Engineer: The target is a lyase from Nitrosopumilaceae, possibly just one domain of it: MNGFLFLISLLVLSTGIAYAQPLDQIHSQITSNDDISAVIQLDWNYDELVKKYEIGCVSCIPNTSYFSTETSFNLKNVTAFPNSSYAMLYIIAYDSNDEIIDAKQILVDIKS

The starting binder is a nanobody, numbered sequentially along its chain: EVQLVESGGGLVQAGGSLRLSCVASGIIFSLYFMAWYRQPPGNERDWVATIFGGETYYADSVKGRFTVSRDNAKNTLYLQMNSLEPEDTATYYCWDNRYNIWGQGTLVTVSS

Backbone model:
């Protein structure tokens, strides 16, 4: 039996490579604030695995959410939790199978 | 039909502990936002804690004393309340962001 195939010269590799998650870096900026509600600009990084994002406001009444394919969103009429200066926003990233691959909360002080 | 049912409230002495449960039916209990709120007698409903995926956030007044957790297999959200104070007296509600629904509430009374 002639074994002339040499395939075992390649045992590379390091492990411990952590994948960056789609929503690891979210920037938030208050662009308008009138002591009742705020407008918040959200920006994050592109990730080729993400099909769409869901953006919403947990603290708002009523709670609303939006879908977008962009990596930025201008969220209007943001209100804080009752008896609080903090608003809570969220972003959910969905893949091409509509499965959640990342999700982050963003706590923003809208009263300074 | 989606329903949330809170339980575990009752009368407890200051310094004591209680564990509240919120059982969800009719929803897929996954990475969506769930929260605990409370309404002190004669006051507005205040935010207590939020859980989303593996992330938890707490109002300053309960941080270090209360712990929110979730058992997805049982569709149950928990609130462990330790070192209870009379100011924690309230009706406690669980809330689900995706369906924007509330439970009926469970009364917690903390006596001095």
């Amino acid at each position: 039996m002639n074994g002339f195939l040499f395939l075992i010269s390649l045992l590379v590799l390091s492990t411990g490579i952590a994948y960056a998650q789609p929503l690891d870096q979210i920037h938030s900026q208050i662009t308008s604030n009138d002591d009742i509600s705020a407008v918040i600009q959200l920006d994050w990084n592109y990730d080729e695995l993400v099909k769409k994002y869901e953006i919403g406001c947990v603290s708002c009444i009523p709670n609303t959410s939006y879908f977008s394919t962009e990596t930025s969103f201008n969220l209007k009429n943001v209100t804080a939790f009752p008896n609080s200066s903090y608003a809570m926003l969220y972003i959910i990233a969905y893949d091409s199978n509509d499965e959640i691959i990342d999700a982050k909360q963003i706590l923003v002080d809208i009263k300074s | 039909e989606v329903q949330l049912v809170e339980s575990g409230g009752g009368l407890v002495q200051a310094g004591g502990s209680l564990r509240l449960s919120c059982v969800a039916s009719g929803i897929i209990f996954s990475l969506y936002f769930m929260a605990w709120y409370r309404q002190p007698p004669g006051n507005e409903r205040d935010w207590v804690a939020t859980i989303f995926g593996g992330e938890t956030y707490y109002a300053d007044s309960v941080k270090g004393r209360f712990t929110v957790s979730r058992d997805n297999a049982k569709n149950t959200l928990y609130l462990q309340m330790n070192s209870l104070e009379p100011e924690d007296t309230a009706t406690y509600y669980c809330w689900d962001n995706r369906y924007n629904i509330w439970g009926q509430g469970t009364l917690v009374t903390v006596s001095s």

Where does it sit?

Analyst: On target strands bearing M88, Y90 and Q105, and on loops bearing V58, N63, F81, N83 and I100. The binder reaches this site with all three CDRs and with framework residues Y37, D46 and W47. The structures are computed, not measured, as is every verdict on whether binding gains, loses or holds. Each design is compared with the best so far, the template.

Engineer: What does N100P do in the binder's CDR3?

Analyst: It ranks worse. N100 only grazes the target's N63, and with proline the complex cannot be modelled reliably. Proline restricts the backbone and cannot donate a hydrogen bond, either of which might matter here.

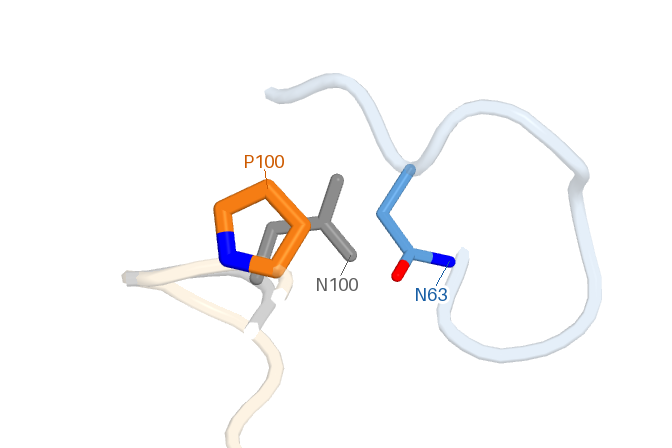
N100P laid onto the earlier pose near target N63, with the old side chain gray, the new one orange and target residues blue. Each close-up shows one of several predicted models, with close polar atoms joined by dashes; the text follows the consensus of the predictions, so the two can differ.

Engineer: And R98W, in the same loop?

Analyst: Predicted affinity falls. R98 makes light contact with the target's Y94, while the tryptophan design has no dependable placement. A rigid, bulky ring may be a poor substitute for a flexible, charged chain.

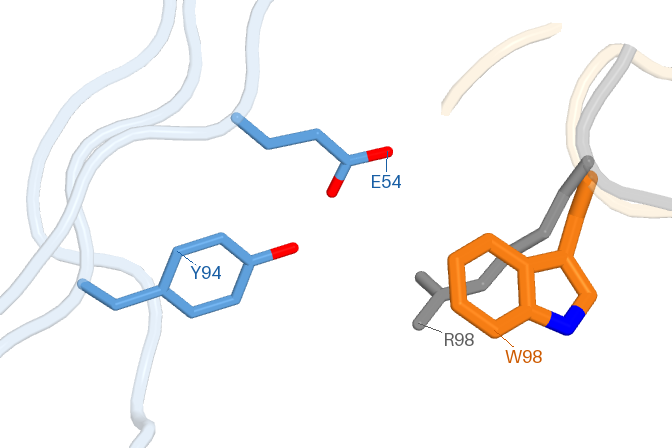
R98W with target residues E54 and Y94.

Engineer: What about L31V in CDR1?

Analyst: That design is superior by the score and becomes the template. Leucine rests against the target's I100, and the shorter valine only brushes it. Contact actually decreases, so the contacts do not explain the gain.

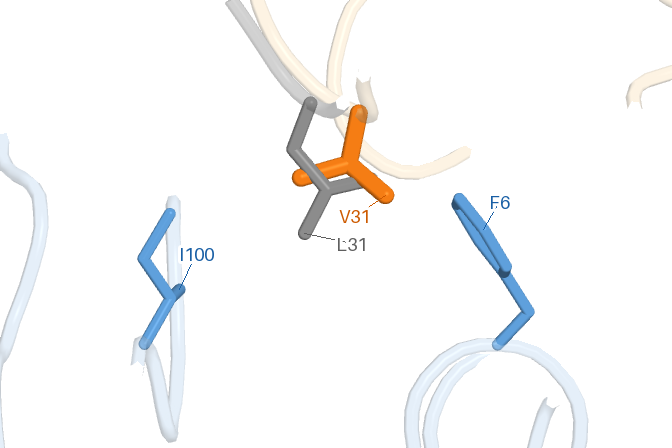
L31V with target residues F6 and I100.

Engineer: How does N100K fare?

Analyst: The modelled interaction gets stronger, so K100 is carried forward. Where asparagine skims the target's N63, lysine forms a hydrogen bond with it, and the binder's N97 gains one to the target's Y90. The longer side chain probably brings a donor within reach and helps seat CDR3.

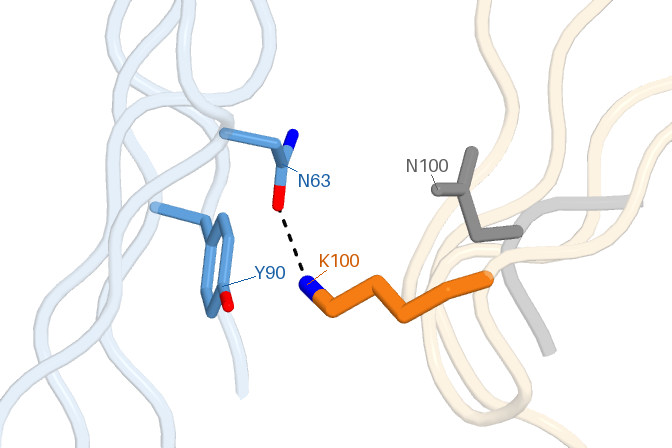
N100K with target residues N63 and Y90.

Engineer: What happens with F52L/Y99N, in CDR2 and CDR3?

Analyst: This is expected to be a stronger binder, and both substitutions enter the template. F52 lies against the target's Y90, I92, A103, K104 and Q105, whereas leucine keeps only the stretch from A103 to Q105. Position 99 has no lasting contact before or after, but neighbouring R98 gains a hydrogen bond to the target's Y94. Since the substitutions come together, neither can take the credit.

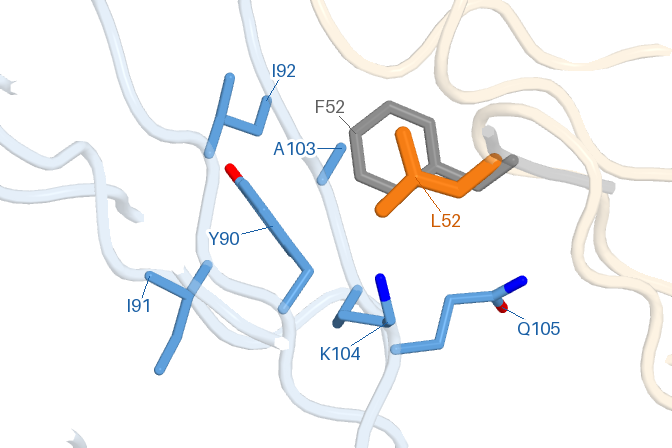
F52L with target residues including Y90, I92, A103, K104 and Q105.

Engineer: What does S30R do in CDR1?

Analyst: It ranks far worse. Neither serine nor arginine consistently touches the target, yet contacts shift elsewhere. The binder's F33 leaves the target's Q105, the E55 backbone loses its hydrogen bond to Q105, and D46 loses its bond to N83, while W47 picks up M88. That suggests an indirect effect on how the nanobody sits.

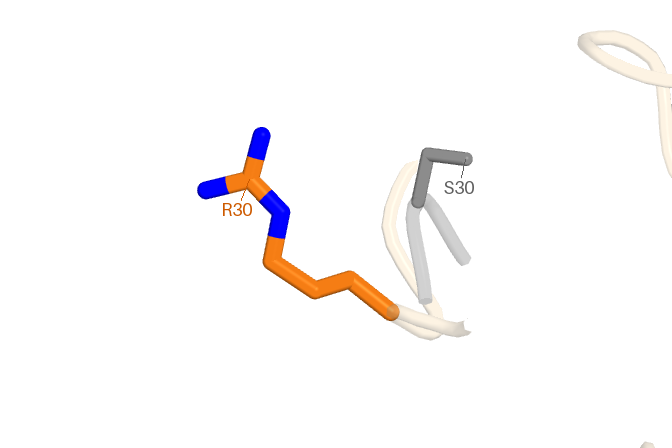
S30R, with the old binder laid onto the new pose and no target residue near enough to draw.

Engineer: And K100N, restoring the starting residue?

Analyst: Predicted affinity falls sharply. Lysine lies along the target's N63 and hydrogen-bonds to it, but asparagine hardly reaches it. The binder's N97 also loses its bond to N63, and a new contact between W95 and the target's V58 does not compensate. This supports the idea that position 100 needs a long donor.

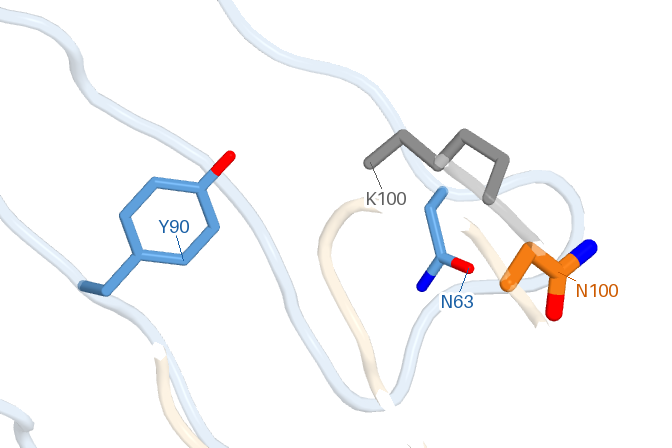
K100N with target residues N63 and Y90.

Engineer: How about L52Y?

Analyst: The modelled interaction gets much weaker. Leucine fits against the target's A103, K104 and Q105, while tyrosine leaves the binding mode uncertain. Phenylalanine is accommodated here in earlier designs, so the ring alone is an unlikely cause. The added hydroxyl may crowd the site or lack a partner.

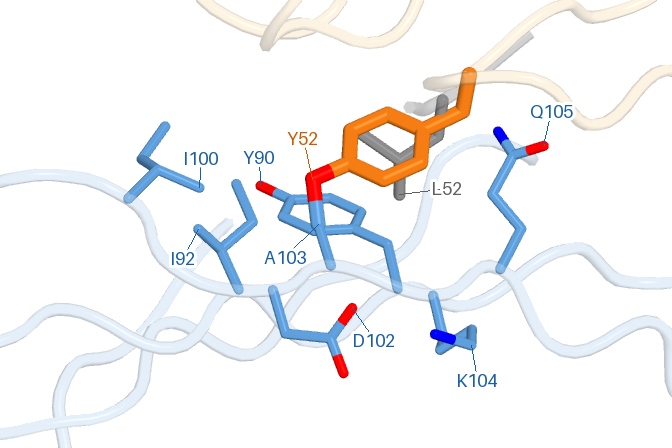
L52Y with target residues including Y90, I92, A103, K104 and Q105.

Engineer: Further along CDR2, what does Y57W do?

Analyst: It is far inferior by the score. Tyrosine spans the target's M88, Q105 and L107, and tryptophan gives up M88. The binder's W47 moves against M88 and T50 against Q105, but F33 loses Q105, and the hydrogen bonds from the E55 backbone to Q105 and from R98 to Y94 disappear. The larger ring seems to unsettle its surroundings.

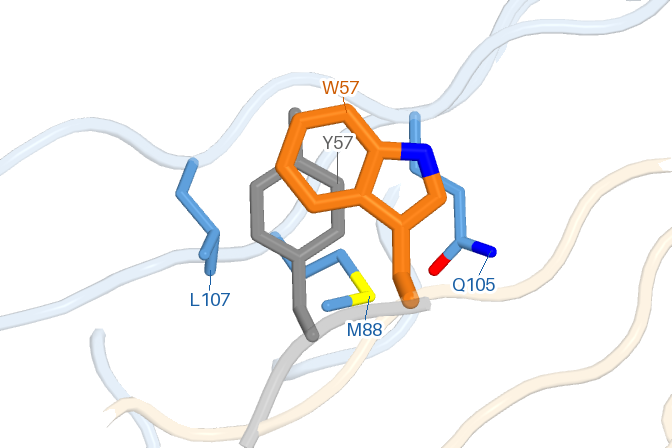
Y57W with target residues M88, Q105 and L107.

Engineer: And its neighbour, T56F?

Analyst: A much weaker binder is expected. Threonine brushes the target's Q105, and phenylalanine finds no stable contact. As with S30R, W47 gains M88, F33 loses Q105, and the bonds from D46 to N83 and from the E55 backbone to Q105 go. Threonine's branched side chain may help hold the local backbone in shape.

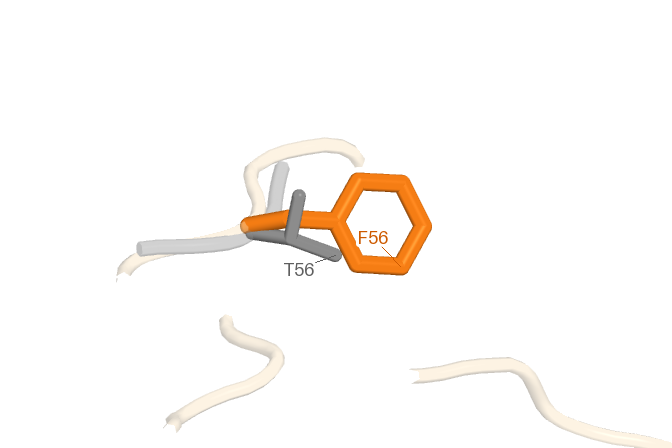
T56F, with the old binder laid onto the new pose and no target residue in drawing range.

Engineer: Back in CDR3, what about R98N?

Analyst: Predicted affinity drops steeply. In this template R98 hydrogen-bonds to the target's Y94, and with asparagine no trustworthy arrangement emerges. Tryptophan also ranks worse here, against a template without that bond, so arginine's reach or charge may matter beyond the bond itself.

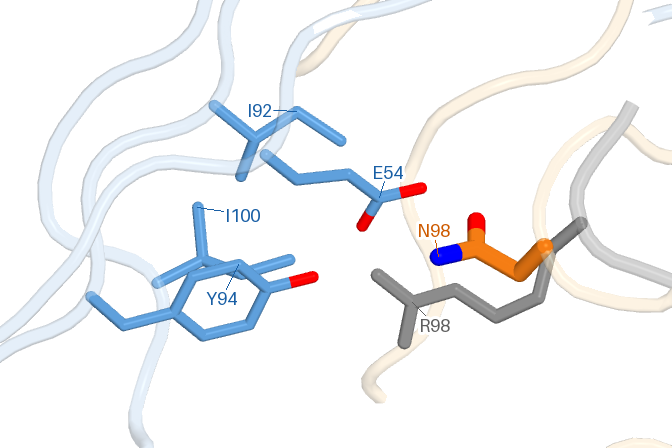
R98N with target residues E54, I92, Y94 and I100.

Engineer: What comes of Y57P?

Analyst: It ranks much worse. Proline keeps the target's M88 and Q105 but loses L107. The binder's T50 now merely touches Q105 without its hydrogen bond, F33 loses Q105, and N97 loses its bond to Y90, though W47 gains M88. Such scattered changes suggest that proline distorts the backbone.

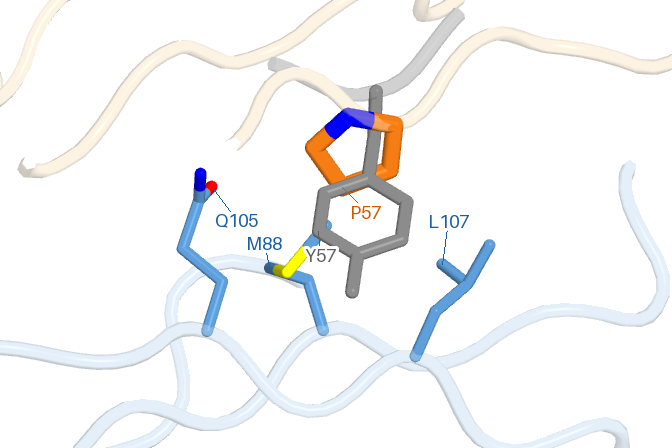
Y57P with target residues M88, Q105 and L107.

Engineer: How does F33Y/N97R, in CDR1 and CDR3, turn out?

Analyst: The modelled interaction weakens greatly. In the template, F33 nestles against the target's V58, Y90 and Q105, and N97 hydrogen-bonds to N63 and Y90. The new design cannot be positioned with confidence. Both substitutions add bulk near Y90, but this design alone cannot apportion the blame.

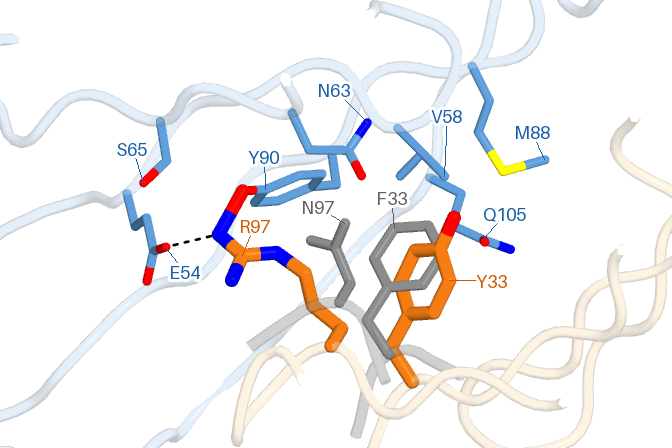
F33Y/N97R with target residues including V58, N63, Y90 and Q105.

Engineer: What about Y32L in CDR1?

Analyst: By the score it is greatly inferior. Leucine touches the target's I100 just as tyrosine does, so the differences lie elsewhere. The binder's F33 trades Q105 for I92, and E55 loses its hydrogen bonds with Q105. The aromatic ring may support CDR1 in a way leucine cannot.

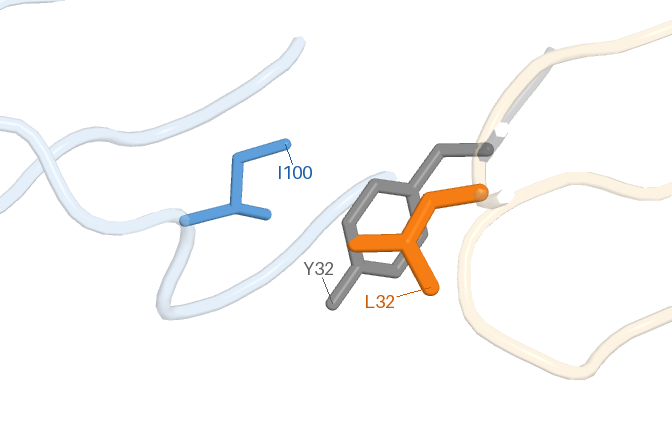
Y32L with target residue I100.

Engineer: And N97R by itself?

Analyst: It is expected to bind far more weakly. Asparagine bridges the target's N63 and Y90, whereas arginine yields no credible complex, probably because it is too long for that space. N97R is thus enough to cause a large drop, which leaves the effect of F33Y unknown.

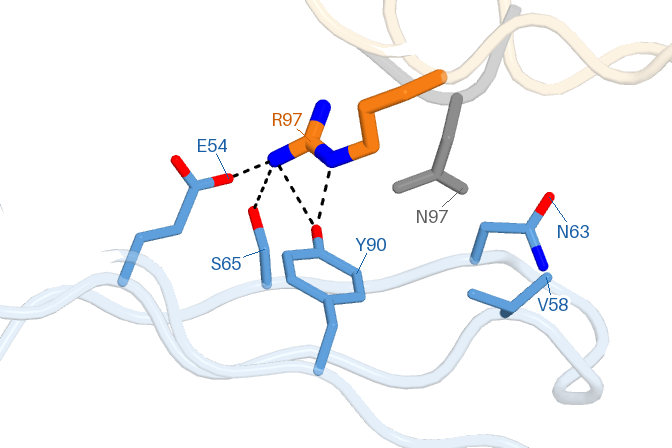
N97R with target residues E54, V58, N63, S65 and Y90.

Engineer: What does F33L do?

Analyst: Predicted affinity rises, and L33 joins the template. Leucine keeps phenylalanine's contacts with the target's V58, Y90 and Q105, and the binder's E55 now also rests against Q105. A smaller hydrophobic side chain may let the surfaces settle closer. R98 loses its hydrogen bond to Y94, so that bond appears dispensable.

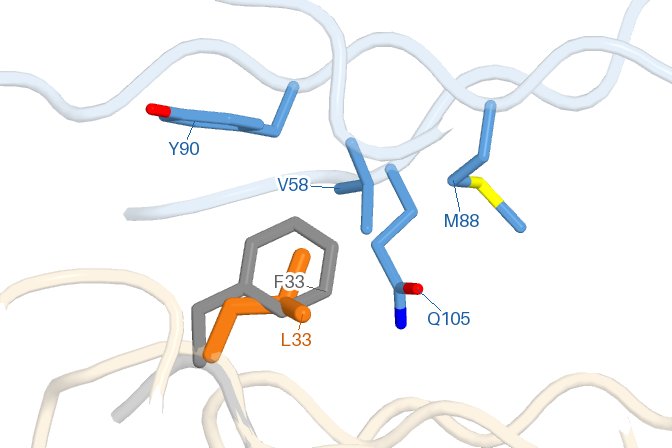
F33L with target residues V58, M88, Y90 and Q105.

Engineer: How does K100R compare?

Analyst: It ranks about level, so the template keeps lysine. Arginine likewise lies against the target's N63 and hydrogen-bonds to it, adding a bond to its backbone without evident benefit. Either long, positively charged donor seems to serve.

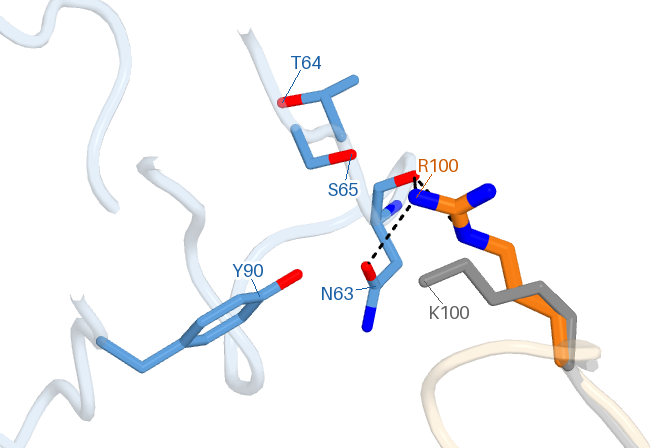
K100R with target residues N63, T64, S65 and Y90.

Engineer: And Y57E?

Analyst: Predicted affinity is essentially unchanged, and tyrosine stays. Glutamate keeps the target's M88 and Q105 but not L107, while the binder's L33 and E55 lose their close packing with Q105. Neither the ring nor its L107 contact appears essential. Proline touches the same target residues as glutamate, which points to backbone strain as the likelier trouble with Y57P.

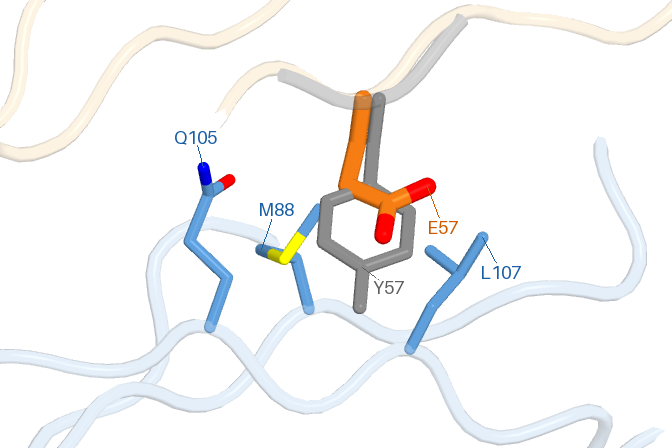
Y57E with target residues M88, Q105 and L107.

Engineer: Which design is best overall?

Analyst: The one carrying L31V/F33L/F52L/Y99N/N100K. It ranks far better than the start, and its interface is predicted with confidence: EVQLVESGGGLVQAGGSLRLSCVASGIIFSVYLMAWYRQPPGNERDWVATILGGETYYADSVKGRFTVSRDNAKNTLYLQMNSLEPEDTATYYCWDNRNKIWGQGTLVTVSS

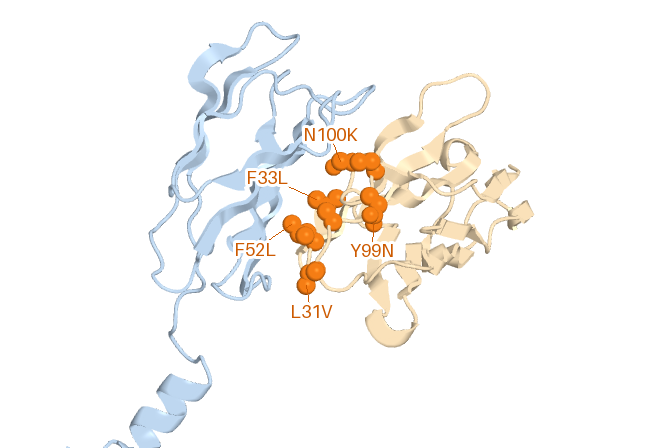
The whole final complex, with the target pale blue, the binder pale orange and side chains that differ from the start as orange spheres.

Engineer: What does this target want from a binder?

Analyst: The predictions favor moderately sized hydrophobic side chains against its strands: leucine at binder position 33 for V58, Y90 and Q105, and leucine at 52 for A103 to Q105, though that substitution is only seen together with Y99N. Target Q105 is a hub, hydrogen-bonded by the binder's T50 and E55 and covered by position 57, where tyrosine or glutamate serves. Around target N63 and Y90, they favor a compact asparagine at 97 and a long donor, lysine or arginine, at 100. Valine at 31 and tyrosine at 32 suit target I100. The framework's Y37 and W47 meet F81 and D46 bonds to N83, though none of those is varied.

The predictions disfavor proline at 57 or 100, asparagine at 100, leucine at 32, and extra bulk such as tyrosine at 52, tryptophan at 57 or arginine at 97. They also favor retaining the binder's S30, T56 and R98, where the replacements tried lower predicted affinity even though these residues have little lasting contact with the target.